# Designing a minibinder against a Lokiarchaeota SCP2 domain-containing protein

The target is an SCP2 domain-containing protein from Candidatus Lokiarchaeota, possibly a single domain of the full protein.

Target sequence: MSFPKTEVRRGFAGMLWMQMERLNRNDKFKELYKDAKLTILYNLTDQPYGALIIVDKGTINVKHVKNDKETLKNQKVDASMSCRAELFFVLGGGQMSKIRMMGKMLTGKLKIKGAKKMQELQKIMALLG

Starting binder sequence: SQFERDVDKLLRVLNKAAKKNGPKKIKELIKAVREFLAKAPPELKEILDIAVERFYKENPGFQ

Structure prediction before any mutation:
Amino acid sequence: MSFPKTEVRRGFAGMLWMQMERLNRNDKFKELYKDAKLTILYNLTDQPYGALIIVDKGTINVKHVKNDKETLKNQKVDASMSCRAELFFVLGGGQMSKIRMMGKMLTGKLKIKGAKKMQELQKIMALLG
Amino acid sequence: SQFERDVDKLLRVLNKAAKKNGPKKIKELIKAVREFLAKAPPELKEILDIAVERFYKENPGFQ
Repeated sequence: MSFPKTEVRRGFAGMLWMQMERLNRNDKFKELYKDAKLTILYNLTDQPYGALIIVDKGTINVKHVKNDKETLKNQKVDASMSCRAELFFVLGGGQMSKIRMMGKMLTGKLKIKGAKKMQELQKIMALLG
Repeated sequence: SQFERDVDKLLRVLNKAAKKNGPKKIKELIKAVREFLAKAPPELKEILDIAVERFYKENPGFQ
């Protein structure tokens, strides 16, 4: 297990890290994603910070990211999801139908870029169950 | 039917979005949903397509 010990994981990123860090000890994840490189941004539009999820050569890391215009604009990612924190937790709980998600997207309350890569993250998260 | 209710729901959402957004933004939002649905069950794509078709019939300036 080799992660940078100096990284700070607080708030939302800390919560995601608490859920995801055990993937680094999951043999199926490490084998399936041994050649993977995937960077995904969760942008919580009403919070001072969001999270950056980095899958790299069979490892996963979660970083704390400031929610300011320049930081997010300069962040190079394969996919992103932007919404208010409350909506994120509803989505994470599996409590929203696909039709309701489409409605949130059509009104701009939920923004998803790189949907195919976001689906890959869903497959990764399923390994934790 | 639930299919028709889902179409009506998305149509109402599109009409609400059109009150606050111009044609370019609405096209972007529809495109984003289509990309989100790229590997979804065909029924969801069909529901969106019908809702969008009816939306453009009701709002021809948005095409």

Every structure here is predicted, and every judgement of binding is computed from those structures rather than measured.

## The binder's third helix

Round 1 introduces L48P, which is predicted to make a far poorer binder than the current lead, the starting design. The binder's L48 rests against target M102, whereas the proline variant cannot be placed on the target with confidence. Proline lacks the backbone NH that a helix needs for hydrogen bonding, so the change probably distorts the third helix as well as removing a hydrophobic contact.

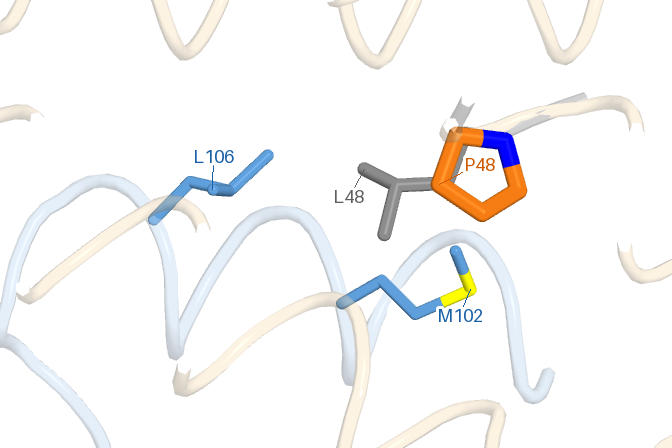
L48P laid onto the lead's pose near target M102 and L106, with the old side chain in gray, the new one in orange and target residues in blue. In every panel, a dashed line is a polar contact in that particular model; the description keeps to bonds found in a majority of the models.

In round 2, the model suggests that L44K leaves affinity about where it was. Leucine lies against target K98 and I99, and lysine keeps both contacts, while binder L37 also reaches K98. The hydrocarbon stem of lysine can plausibly stand in for leucine while its charged tip stays in water. The lead keeps L44.

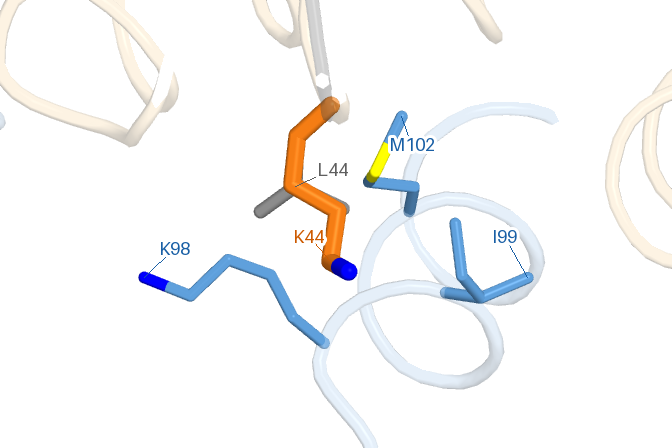
L44K with target K98, I99 and M102.

## The middle of the binder's second helix

With I30W in place in round 3, predicted binding stays level. Isoleucine only grazes target L106, and the much larger tryptophan does no more. Elsewhere, binder L10 gains contact with L106 while binder L48 loses target M102. Position 30 seems too peripheral for the added bulk to be useful, and the change is not kept.

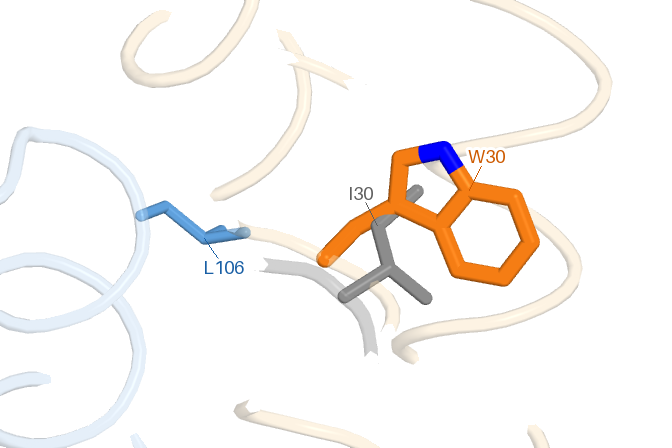
I30W with target L106.

Round 4 tests V33Q, which is predicted to give a poorer binder than the current lead. Valine sits among target M102, M105 and L106, and glutamine touches the same residues, but the surrounding interface shifts. Binder V13, L44 and L48 lose their contacts with target L106, I99 and M102 respectively, while binder K9 picks up I99 and binder F36 picks up A115. A longer, polar side chain probably suits this hydrophobic patch poorly and unsettles its neighbours.

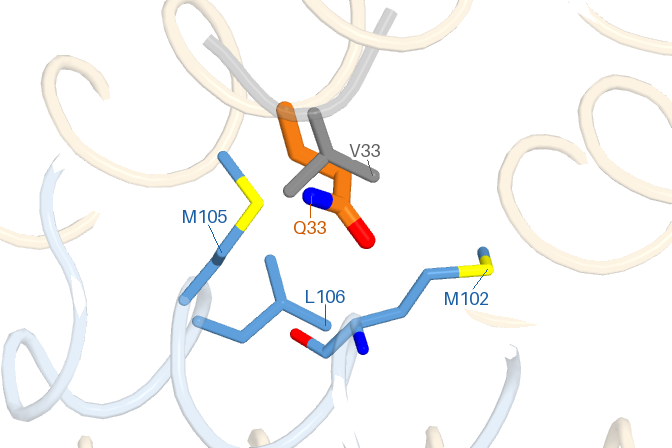
V33Q with target M102, M105 and L106.

For round 5, the model suggests that V33G leaves affinity far lower than before. Valine's contacts with target M102, M105 and L106 give way to a complex with no reliable arrangement. Having no side chain, glycine would leave a hollow in the patch, and its flexibility may also weaken the helix.

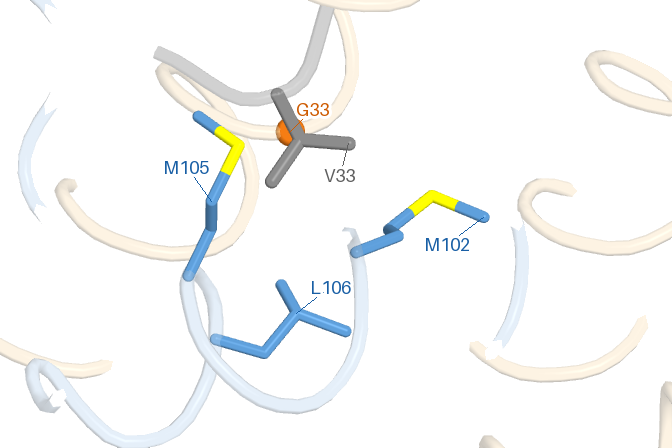
V33G with target M102, M105 and L106.

With V33F in round 6, predicted binding falls sharply, and again the binder finds no dependable position. Phenylalanine is hydrophobic, but its ring is probably too large for the space that valine occupies. Together, these substitutions suggest that position 33 needs a side chain that is both compact and nonpolar. V33 stays.

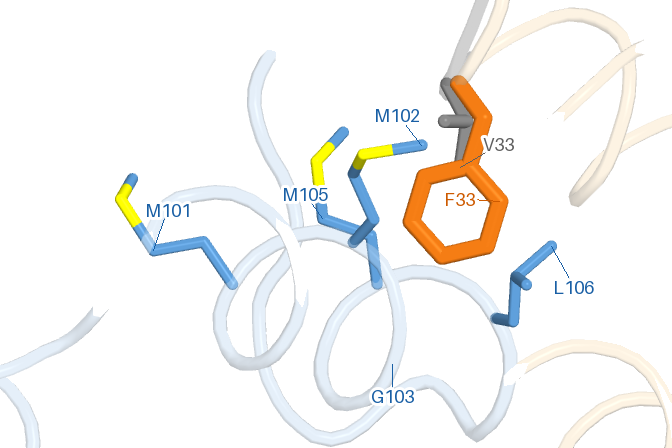
V33F laid onto the lead's pose, with target M101, M102, G103, M105 and L106.

E35M, in round 7, is expected to be on par with the current lead. Glutamate and methionine both merely brush target A115. Trading a charge for a flexible hydrophobic chain creates no new packing, which may be why it brings no benefit, and E35 is retained.

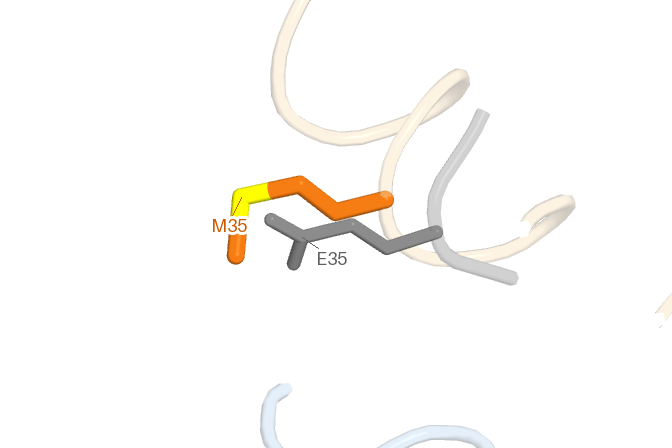
E35M, with no target residue close enough to be drawn.

In round 8, the model suggests that A32S leaves affinity essentially unchanged. Alanine makes only marginal contact with target M105, as does serine. The added hydroxyl finds no partner on the target, perhaps because the side chain is so short. The change is set aside.

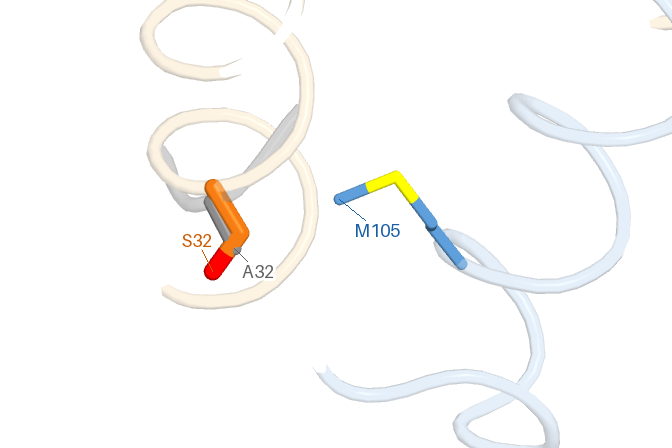
A32S with target M105.

## The binder's first helix and position 29

With K9M in round 9, computed binding holds steady. The binder's lysine lies near target R100, a pairing of like charges, and methionine removes that pairing and settles against target I99. Binder F36 also gains target M102, but binder L10 loses I99. The gains and the loss may offset each other, or the repulsion may have been mild to begin with. The lead keeps K9.

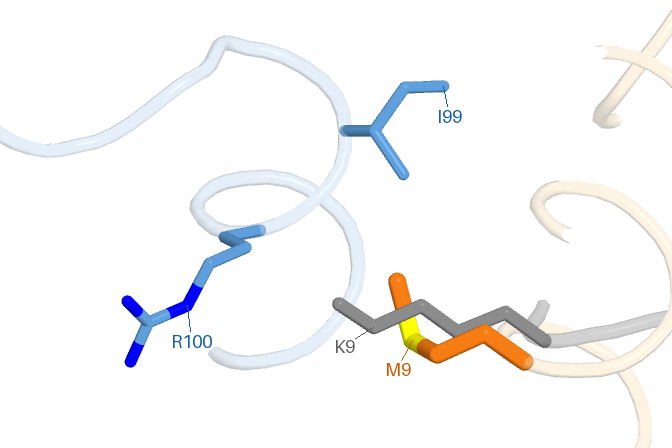
K9M with target I99 and R100.

Round 10 makes the change L29I in the second helix, and the result is predicted to be a much poorer binder than the current lead. Both side chains lie against target L106, so the contacts do not explain the drop. Isoleucine branches closer to the backbone, which could be awkward at this point in the helix, but that is conjecture. L29 is kept for this round.

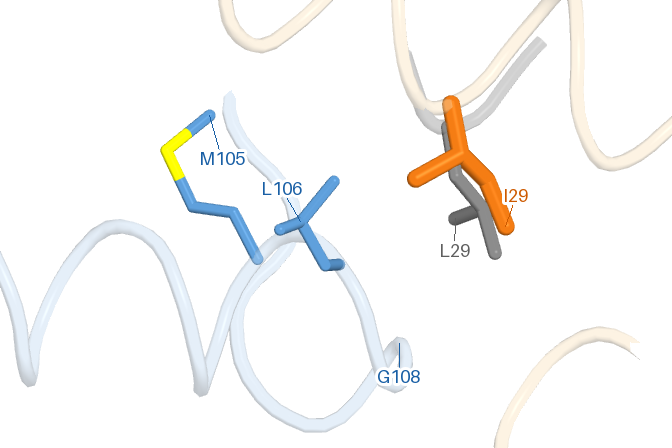
L29I with target M105, L106 and G108.

For L10D in round 11, the model suggests a large loss of affinity. Leucine nestles against target I99 and M102, while the aspartate variant yields no trustworthy bound structure. Burying a carboxylate against these nonpolar side chains would strip it of water without offering a compensating charge, which probably accounts for the result. The change is discarded.

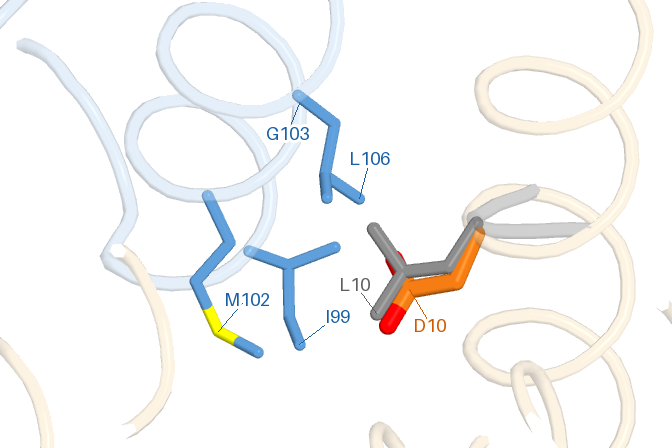
L10D laid onto the lead's pose, with target I99, M102, G103 and L106.

With L29R in place in round 12, predicted binding rises. Arginine preserves leucine's contact with target L106, extends along T107 and G108, and forms hydrogen bonds to the backbone of L106 and T107. Binder F36 also gains contact with target M102.

The target's helix gives way to a loop here, and backbone carbonyls at such a helix end are typically free to accept hydrogen bonds. Arginine appears well matched to the site, with a stem that packs and a positively charged tip that donates those bonds. Neither leucine nor isoleucine offers such a tip. The L29R design becomes the current lead.

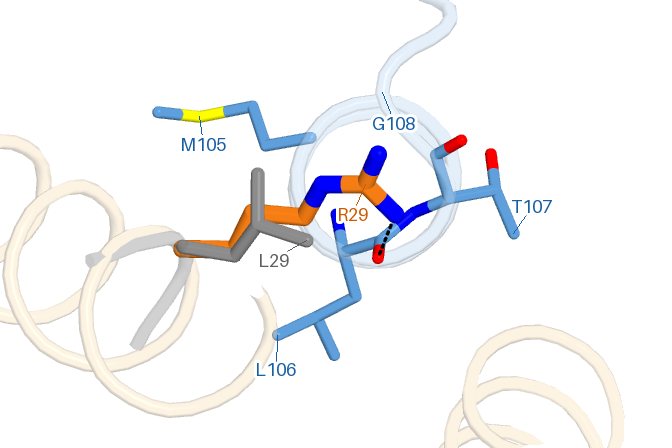
L29R with target M105, L106, T107 and G108.

## The margins of the interface

Round 13 adds L44Y, which is expected to bind about as well as the current lead. Tyrosine keeps leucine's contacts with target K98 and I99 and also reaches M102, while binder L37 and A40 come against K98. The broader contact brings no predicted gain. Since leucine, lysine and tyrosine all perform similarly, this position seems to accept varied side chains that can cover K98 and I99. L44 remains.

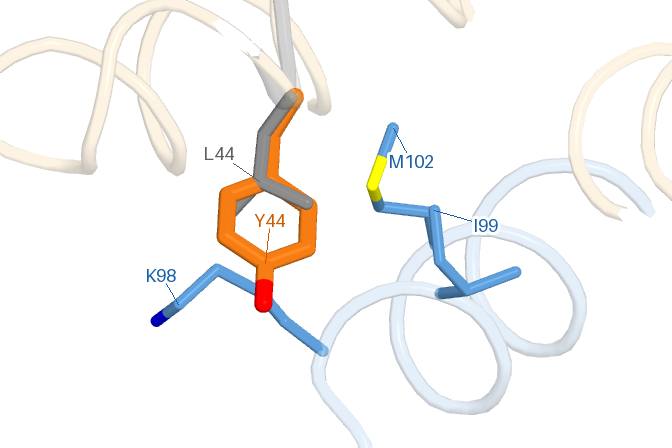
L44Y with target K98, I99 and M102.

In round 14, the model suggests that E35Y leaves affinity lower than before. Like glutamate, tyrosine scarcely meets target A115, so the contacts offer no explanation. Methionine was tolerated here in the earlier lead, which points tentatively to the rigid, bulky ring rather than the lost charge. The change is not adopted.

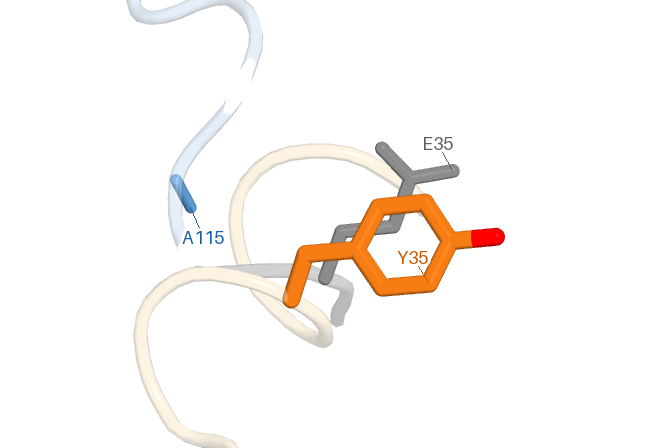
E35Y with target A115.

With R12K in round 15, predicted binding stays much the same. Neither side chain makes lasting contact with the target, and the swap conserves the positive charge, so the interface has little reason to respond. The lead retains R12.

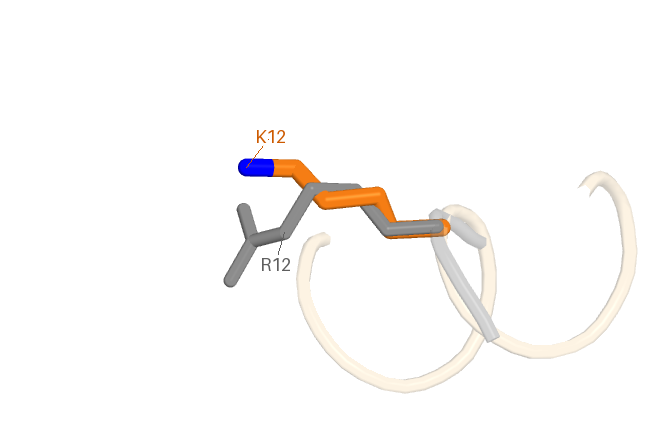
R12K, with no target residue near enough to be shown.

A32D, in round 16, is predicted to give a better binder than the current lead. Where alanine only skimmed target M105, aspartate lies against K113, on a target strand, and forms a salt bridge with it. Binder E28, one helical turn away, now forms a salt bridge with the same lysine. Serine made no difference at position 32 in the earlier lead, which suggests that the negative charge matters more than polarity alone. The current lead now carries L29R/A32D.

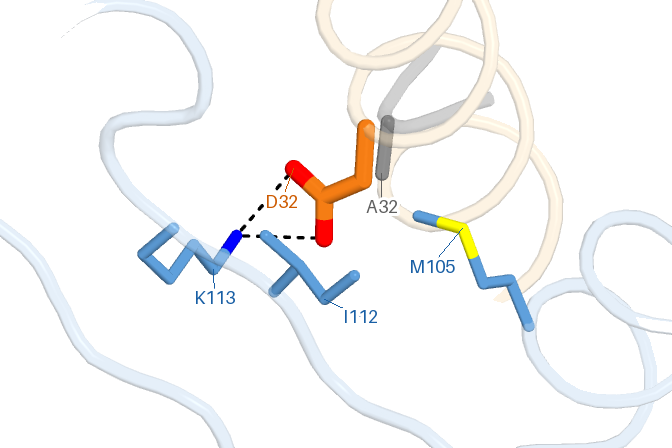
A32D with target M105, I112 and K113.

In round 17, the model suggests that K39R leaves affinity where it was. In the current lead, this binder loop lysine sits near the like charge of target K123. Arginine adds contact with target K116 but remains close to K123, so any repulsion presumably persists. The change is not carried forward.

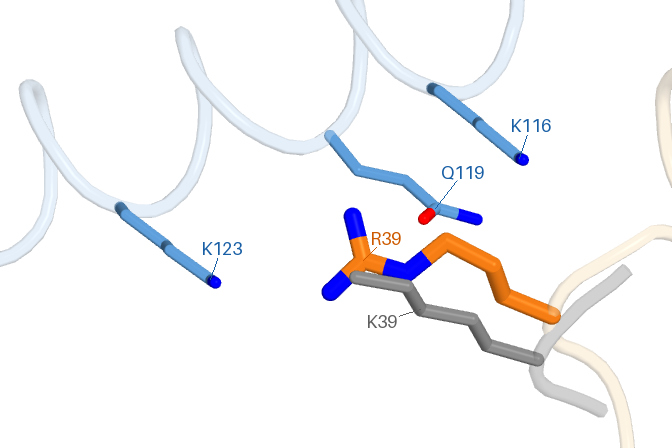
K39R with target K116, Q119 and K123.

## The resulting interface

The best design overall is L29R/A32D. Its interface is modelled with confidence, and it is predicted to bind far better than the starting design.

Final binder sequence: SQFERDVDKLLRVLNKAAKKNGPKKIKERIKDVREFLAKAPPELKEILDIAVERFYKENPGFQ

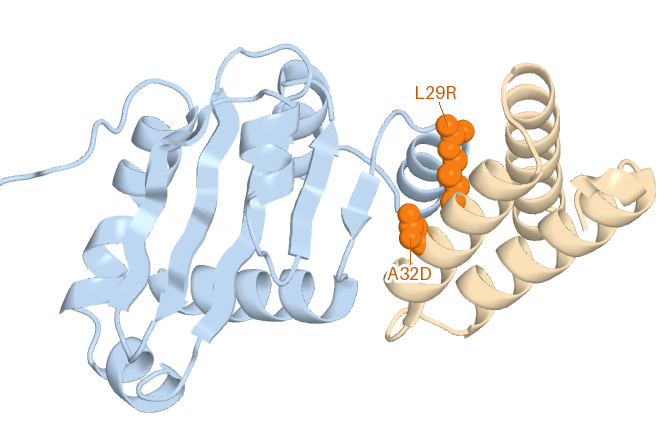
The whole final complex, with the target in pale blue, the binder in pale orange and the side chains that differ from the start as orange spheres.

The predictions favor a binder that covers the hydrophobic face formed by target I99, M102, M105 and L106. Binder position 33 does best with a compact nonpolar side chain such as valine, and positions 10 and 48 are well served by leucine. Binder V13, L14, F36, L37 and I47 complete this surface, with F36 also reaching target K98, M101 and I112, although none of these binder residues was varied.

Around that core, the predictions favor charged side chains with specific partners. Arginine at binder position 29 packs against target L106 and hydrogen bonds to the backbone of L106 and T107, while aspartate at position 32 joins binder E28 in pairing with target K113. Binder positions 9, 12, 30, 39 and 44 tolerate the substitutions tried without benefiting from them.

The changes to avoid, on the same computed evidence, are proline at binder position 48, aspartate at position 10, and glycine, glutamine or phenylalanine at position 33. Isoleucine at position 29 and tyrosine at position 35 are also disfavored, although the contacts do not reveal why.